The target is an L,D-transpeptidase family protein from Nitratireductor sp.

Target sequence: MRSLLVSVLISFTLSCSAIARDIWVTPPDPVTLVRVIKSQRILELWRGDERIRTYVISLGRNPVGPKSREGDSRTPEGRYFLDFRKSDSVAYKAFHISYPTPAQRAAARAAGESAGGSIMIHGQWDGYGWLGWLMQNYDWTNGCIGLANRDIDEMWDMIGWNTPVEILP

Starting minibinder sequence: QIKEFNLDDPMDRAKFEEMMMFFLLLGKVVGKPLSPEIKEKHDKARKELKAVYEKNPTLTLELFEAMHRYTAVLKEAVAEIKANQ

This is the structural model for those sequences.
């Protein structure tokens, strides 16, 4: 009875803690595709065949061409997923993009380099919201995709775990 | 996104490069602990840039001068962060 009660409490506590720490609940009727068009500096939210939102974005400081290595300041191109998110980011809120793929990692290794990582869709840095105009109009990131804080707040309520993201030139 | 820069103009290219260096260095410092001395310099430079920008939120020479001063502090901060790794 003691061992069973302790096992049940531990299991229940871990389940409750996992639910409480995982605040990424998929909303009803969620966005089904995030599309980034780098040449247009836009991010689109799609629900099925309907484009429901378009946001202005900033890219990496070297915005032309796909990311191939750590430090190239390029925003990746290709198909990925939004595989986790952080509400306590130094850049307000962030979605993690599943760059690099295994193939990209292998290609970088063959060239003697790291593919990099930690490519996010995120807001503005804490304490620098007053720079909003500059940050919205120039490619200032190390490869991440920057949004206005109000836009990422809206995205936050529409995006479920592992939503596909497509990043086009 | 170089709407307000003519990159064939050397002055505009220098301003653009200053702004890009500023953002690069700031990104390396944001969220990192700094010594009290460097933190004080950083906070002062941030206040100065903010004041200039809020007075005239356009790409003035005064803004780039404040950004240049802040960039110098950011270089110190990055060096400290690297030394502590």
């Amino acid at each position: 009875m003691r061992s069973l009660l302790v096992s049940v409490l531990i299991s229940f506590t871990l389940s409750c803690s996992a639910i409480a720490r995982d605040i990424w609940v998929t909303p009803p009727d969620p966005v089904t595709l995030v599309r980034v068009i780098k040449s247009q500096r836009i991010l689109e939210l799609w629900r099925g065949d309907e484009r429901i939102r378009t946001y202005v974005i900033s890219l990496g400081r070297n915005p032309v061409g796909p990311k191939s290595r750590e430090g190239d300041s390029r925003t990746p191109e290709g198909r990925y997923f939004l595989d986790f998110r952080k509400s306590d980011s130094v850049a307000y809120k962030a979605f993690h993009i599943s760059y690099p793929t295994p193939a990209q990692r292998a290609a970088a290794r063959a060239a003697g380099e790291s593919a990099g990582g930690s490519i996010m869709i995120h807001g503005q840095w804490d304490g620098y919201g007053w720079l909003g105009w500059l940050m919205q109009n120039y490619d200032w990131t190390n490869g991440c995709i920057g949004l206005a804080n109000r836009d990422i707040d809206e995205m936050w309520d529409m995006i479920g775990w592992n939503t596909p993201v497509e990043i086009l030139p | 996104q170089i709407k307000e820069f003519n990159l064939d103009d050397p002055m505009d290219r220098a301003k653009f490069e200053e702004m890009m260096m500023f953002f690069l260095l700031l990104g390396k410092v944001v969220g990192k602990p700094l010594s009290p001395e460097i933190k004080e310099k950083h906070d002062k430079a941030r206040k100065e840039l903010k004041a200039v920008y809020e007075k005239n939120p356009t790409l003035t020479l005064e803004l780039f001068e404040a950004m240049h001063r802040y960039t110098a502090v950011l270089k110190e901060a990055v060096a400290e962060i690297k030394a502590n790794q």

All structures and effects on binding are computed rather than measured, and reflect how a predictive model judges the interface.

The starting design is the initial reference. L26Q replaces a binder leucine in helix 1 that rests against target Trp125 and Tyr128. The variant is annotated as affinity-lowering in the prediction. It cannot be placed reliably on the target, possibly because a polar amide is a poor partner for these aromatic rings.

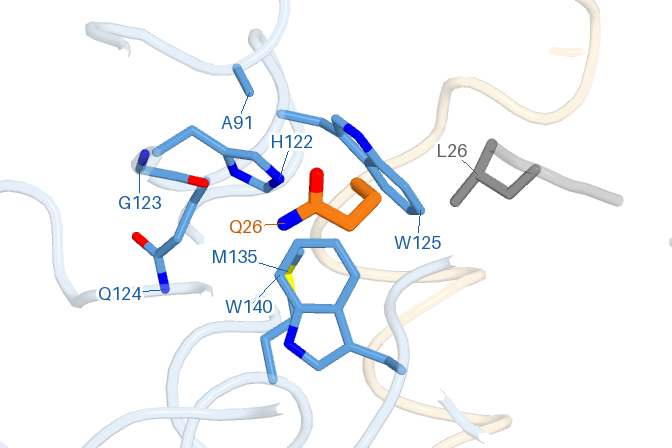
L26Q overlaid on the reference pose, with the old side chain in gray, the new one in orange and target residues, including Trp125, Met135 and Trp140, in blue. The close-ups each come from a single predicted structure, whose polar contacts are dashed; some don't hold up in repeat predictions, and the text doesn't count them.

I2Q alters the binder's N-terminal loop, where Ile2 grazes target Tyr138. Introducing it leaves predicted affinity essentially unchanged, and it is not kept. Gln2 only brushes target Asn137 and Tyr138. Elsewhere, binder Met19 and Phe23 gain contact with target Leu134, while a hydrogen bond to target Asp139 and packing against target Val90 are lost, changes that may offset one another.

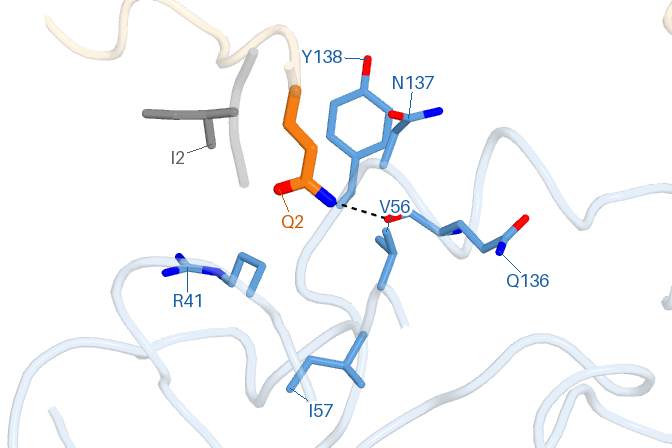
I2Q in the variant's pose, with target Gln136, Asn137 and Tyr138.

L59M changes a binder loop residue lying against target Trp133. Predicted affinity stays about the same, and the reference stands. Met59 has no stable contact, but binder helix 1 gains packing against target Trp125, Leu131 and Leu134, which may compensate.

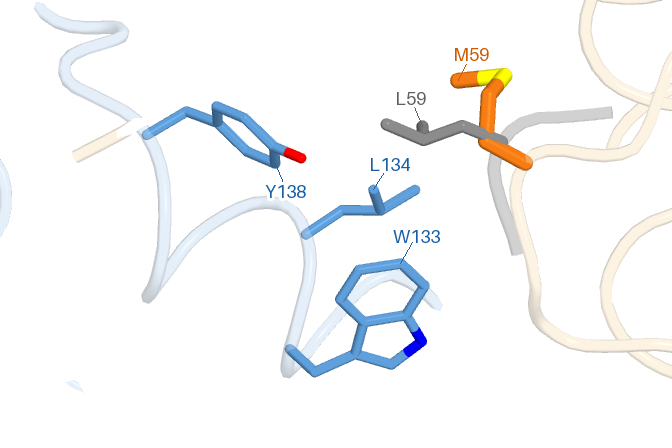
L59M with target Trp133, Leu134 and Tyr138.

G31R adds a side chain in the loop after binder helix 1, where Gly31 only skims target Val90. The mutation yields a much stronger predicted binder, which becomes the reference. Arg31 forms salt bridges with target Asp88 and Asp126 and packs against Val90. Its long, positively charged side chain probably anchors the binder by joining acidic residues from separate target loops. The backbone of binder Phe23 also gains a hydrogen bond to target Trp125, although binder Glu4 and Leu59 let go of target Trp133.

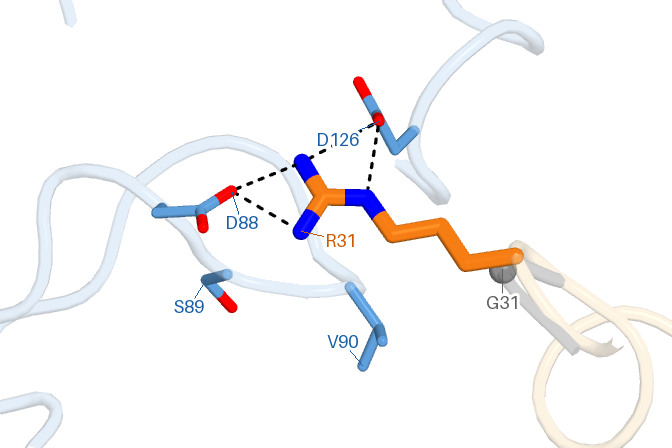
G31R in the variant's pose, with target Asp88, Ser89, Val90 and Asp126.

L24N replaces a helix 1 leucine that contacts target Val8 in the new reference. The variant is computationally annotated as affinity-preserving and is not adopted. Binder Asn24 makes only glancing contact with target Arg61, suggesting that the leucine's packing contributes little.

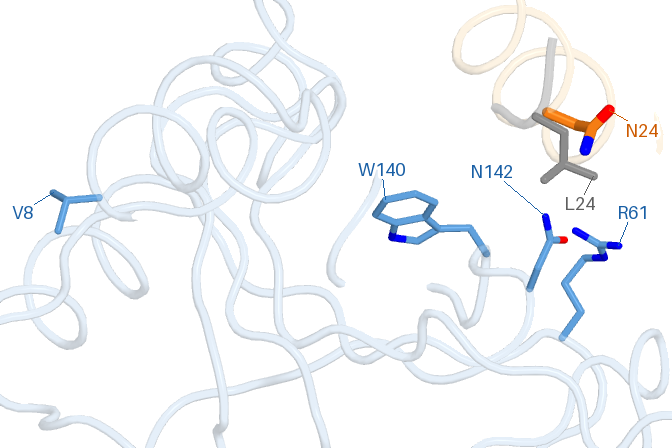
L24N with target Val8, Arg61, Trp140 and Asn142.

E4L removes a charge from the binder's N-terminal loop, at a position with no persistent target contact. Introducing it sharply decreases predicted affinity, and it is discarded. The binder adopts a different pose, with Leu4 just reaching target Val90. Local contacts do not explain the loss.

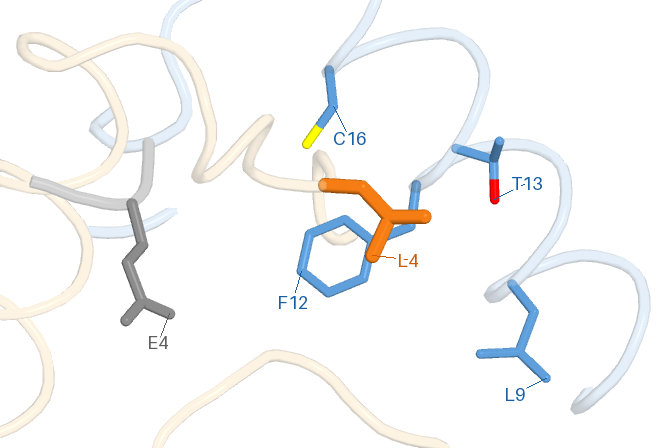
E4L in the variant's pose, with target Leu9, Phe12, Thr13 and Cys16.

F22N replaces a ring in binder helix 1 that lightly touches target Leu131. Predicted affinity drops steeply, so Phe22 stays. No reliable pose emerges. Because the original contact is slight, the ring may matter more for supporting the binder's helices, a role that small, polar asparagine would fill poorly.

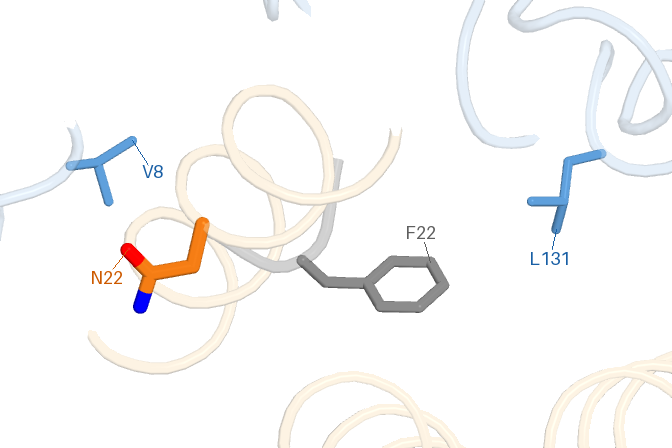
F22N overlaid on the reference pose, with target Val8 and Leu131.

M20F changes a helix 1 methionine nestled against target Tyr138 and Trp140. It leaves the binder far weaker in the prediction and is dropped. The binding pose is uncertain. Both side chains are hydrophobic, so shape is the likelier cause: flexible methionine may fit where a rigid ring cannot.

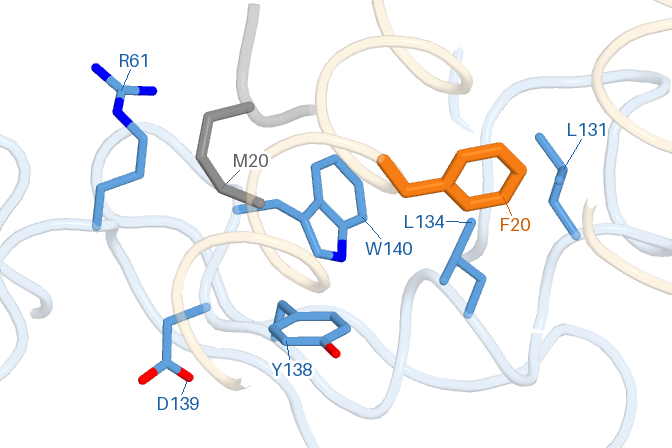
M20F overlaid on the reference pose, with target Arg61, Tyr138 and Trp140.

P57N alters the loop between binder helices 2 and 3, where Pro57 has marginal contact with target Trp133. The variant is annotated as strongly lowering predicted affinity and is set aside. The pose changes, and Asn57 finds no lasting partner on the target. Proline's restricted backbone may help hold this loop in shape.

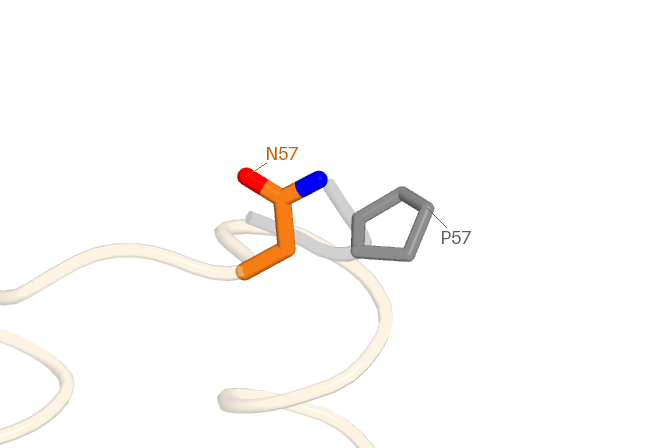
P57N in the variant's pose, with no target residue close enough to be drawn.

V30W enlarges a binder loop residue seated among target Val90, Trp125, Asp126 and Tyr128. Introducing it greatly decreases modelled affinity, and the reference is retained. The complex has no dependable pose, plausibly because a site that suits compact valine cannot comfortably take a much larger side chain.

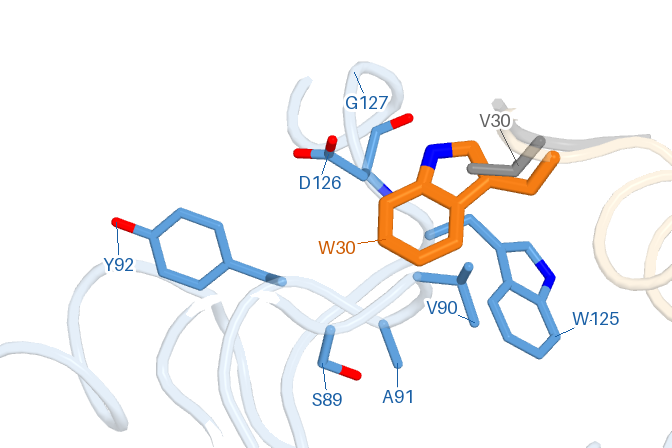
V30W overlaid on the reference pose, with target Val90, Trp125 and Asp126.

P57L puts a hydrophobic residue in place of the binder loop proline that grazes target Trp133. Predicted affinity falls sharply, and the mutation is not kept. The binder cannot be positioned with confidence. Since polar and hydrophobic replacements both fare badly, the backbone constraint of proline is probably what matters.

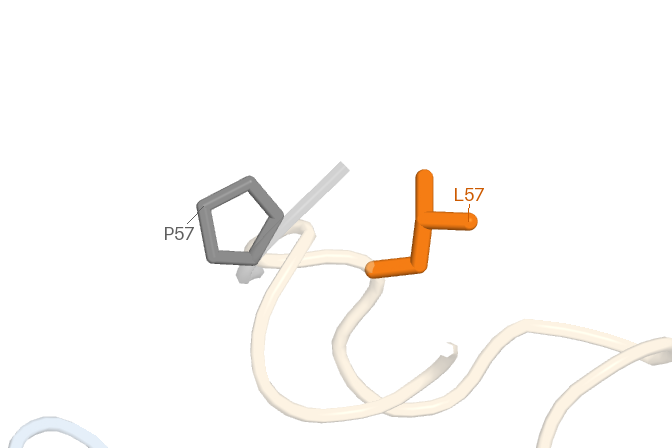
P57L overlaid on the reference pose, with no target residue near enough to show.

R46M replaces a helix 2 arginine that hydrogen-bonds to target Tyr128 and the Gly127 backbone and lies against Tyr128 and Trp130. The result is predicted to be an about equally good binder, and the reference is unchanged. Met46 keeps only the packing against target Trp130, so the arginine's hydrogen bonds appear dispensable.

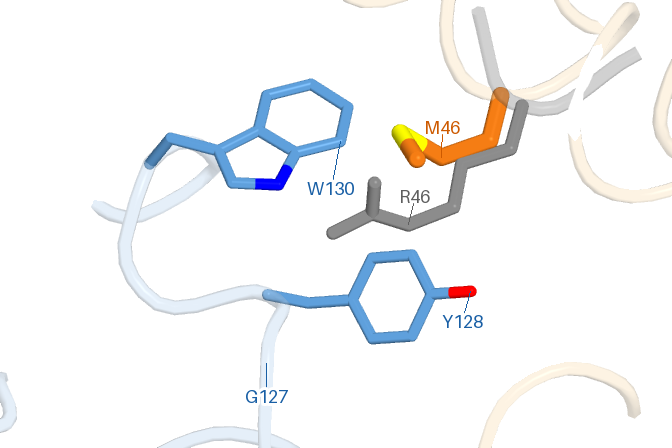
R46M with target Gly127, Tyr128 and Trp130.

K82G removes a side chain near the end of binder helix 3 that has no stable target contact. The variant is annotated as affinity-preserving in the model and is not carried forward. Gly82 likewise does not engage the target, which probably explains the tolerance, although binder Tyr53 loses contact with target Leu134.

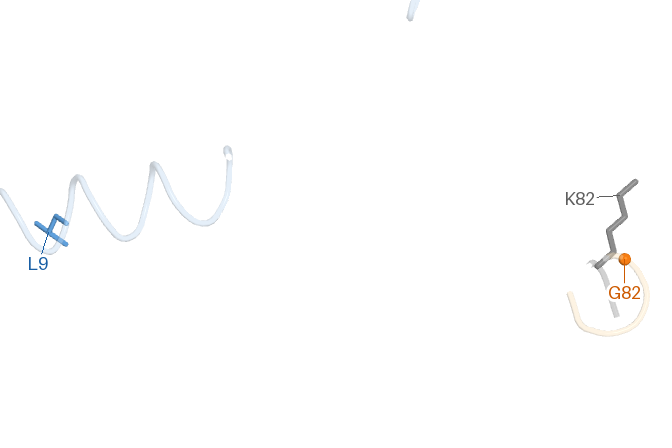
K82G with target Leu9.

K28W replaces a helix 1 lysine that just reaches target Ser11. Introducing it greatly reduces predicted affinity, so Lys28 remains. No trustworthy pose results, and the faint original contact does not account for so large an effect.

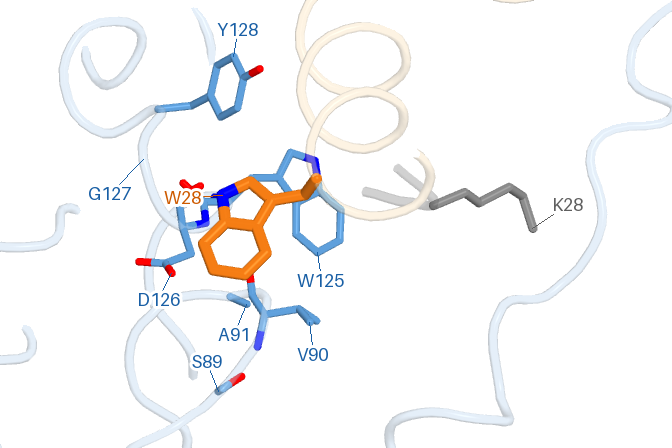
K28W overlaid on the reference pose, with target Val90, Trp125, Asp126 and Tyr128.

V30K places a positive charge where binder Val30 meets target Val90, Trp125, Asp126 and Tyr128. Predicted affinity goes down by a wide margin, and the variant is discarded. Lys30 keeps these partners and adds a hydrogen bond to the target Asp126 backbone. However, binder His42 loses its hydrogen bond to target Tyr128, and binder Tyr53 no longer rests on target Leu134. Together with V30W, this suggests that a larger residue here disturbs the wider interface, even when its own contacts look favorable.

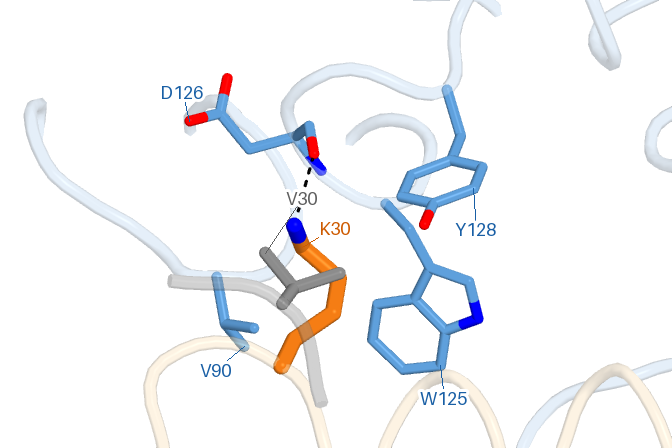
V30K with target Val90, Trp125, Asp126 and Tyr128.

R31N replaces the binder loop arginine that pairs with target Asp88 and Asp126 and leans on Val90. It leaves a much weaker predicted binder and is not adopted. Asn31 still contacts target Val90, but the salt bridges vanish, as does the hydrogen bond from the binder Phe23 backbone to target Trp125. With glycine also faring worse than arginine, charge and reach are the likely requirements.

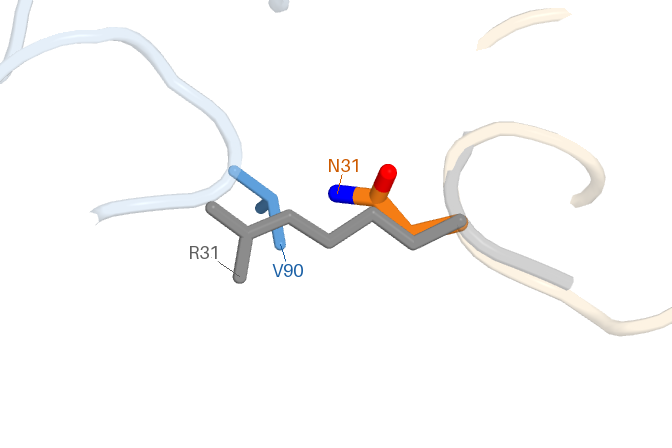
R31N in the variant's pose, with target Val90.

Y70H changes a helix 3 tyrosine that both hydrogen-bonds to and packs against target Tyr128. The variant is annotated as affinity-enhancing in the prediction and becomes the reference. His70 preserves both interactions with a smaller ring. Binder Phe23 gains contact with target Tyr138, while target Tyr128 loses its packing with binder Val30 and its hydrogen bond with binder Arg46. The smaller ring may let the helices settle more favorably, but the contacts alone do not establish the cause.

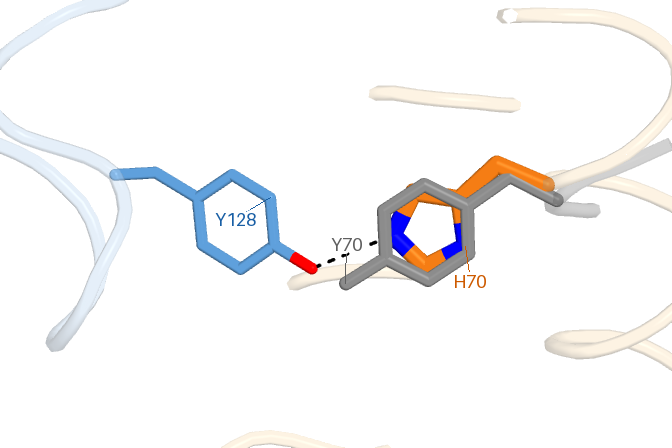
Y70H with target Tyr128.

The best design overall carries G31R and Y70H. It is predicted to bind far better than the starting design, and its interface is modelled with confidence.

Final sequence: QIKEFNLDDPMDRAKFEEMMMFFLLLGKVVRKPLSPEIKEKHDKARKELKAVYEKNPTLTLELFEAMHRHTAVLKEAVAEIKANQ

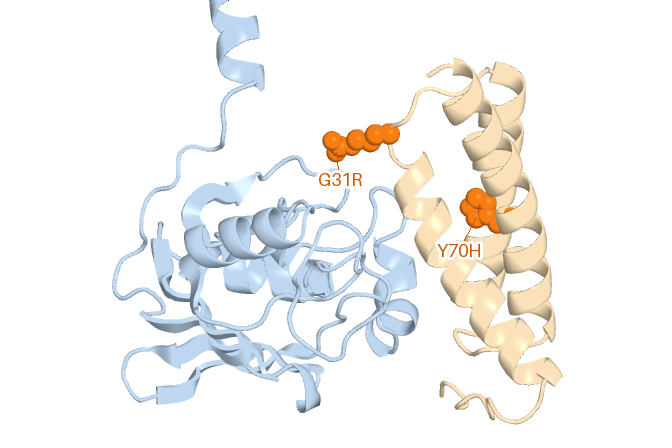
The whole final complex, with the target in pale blue, the binder in pale orange and the side chains that differ from the start as orange spheres.

The predictions favor a binder that covers this target's aromatic surface with hydrophobic side chains and reaches its acidic loops with a long positive one. On binder helix 1, Met19, Met20 and Phe23 together cover target Leu134, Met135, Tyr138 and Trp140, and Leu26 meets target Trp125 and Tyr128. Binder Leu49, Lys50 and Tyr53 lie against target Trp130, while binder His42 and His70 hydrogen-bond to target Tyr128. The clearest preferences in the binder are arginine at position 31 to bridge target Asp88 and Asp126, compact valine at 30, flexible methionine at 20, nonpolar leucine at 26 and histidine over tyrosine at 70.

Binder positions 2, 24, 46, 59 and 82 tolerate the substitutions tried. The predictions disfavor larger side chains at 20 and 30, polar amides at 22 and 26, and a short neutral residue at 31. They also favor keeping binder Glu4, Lys28 and Pro57, so a position with little target contact should not be assumed free to change.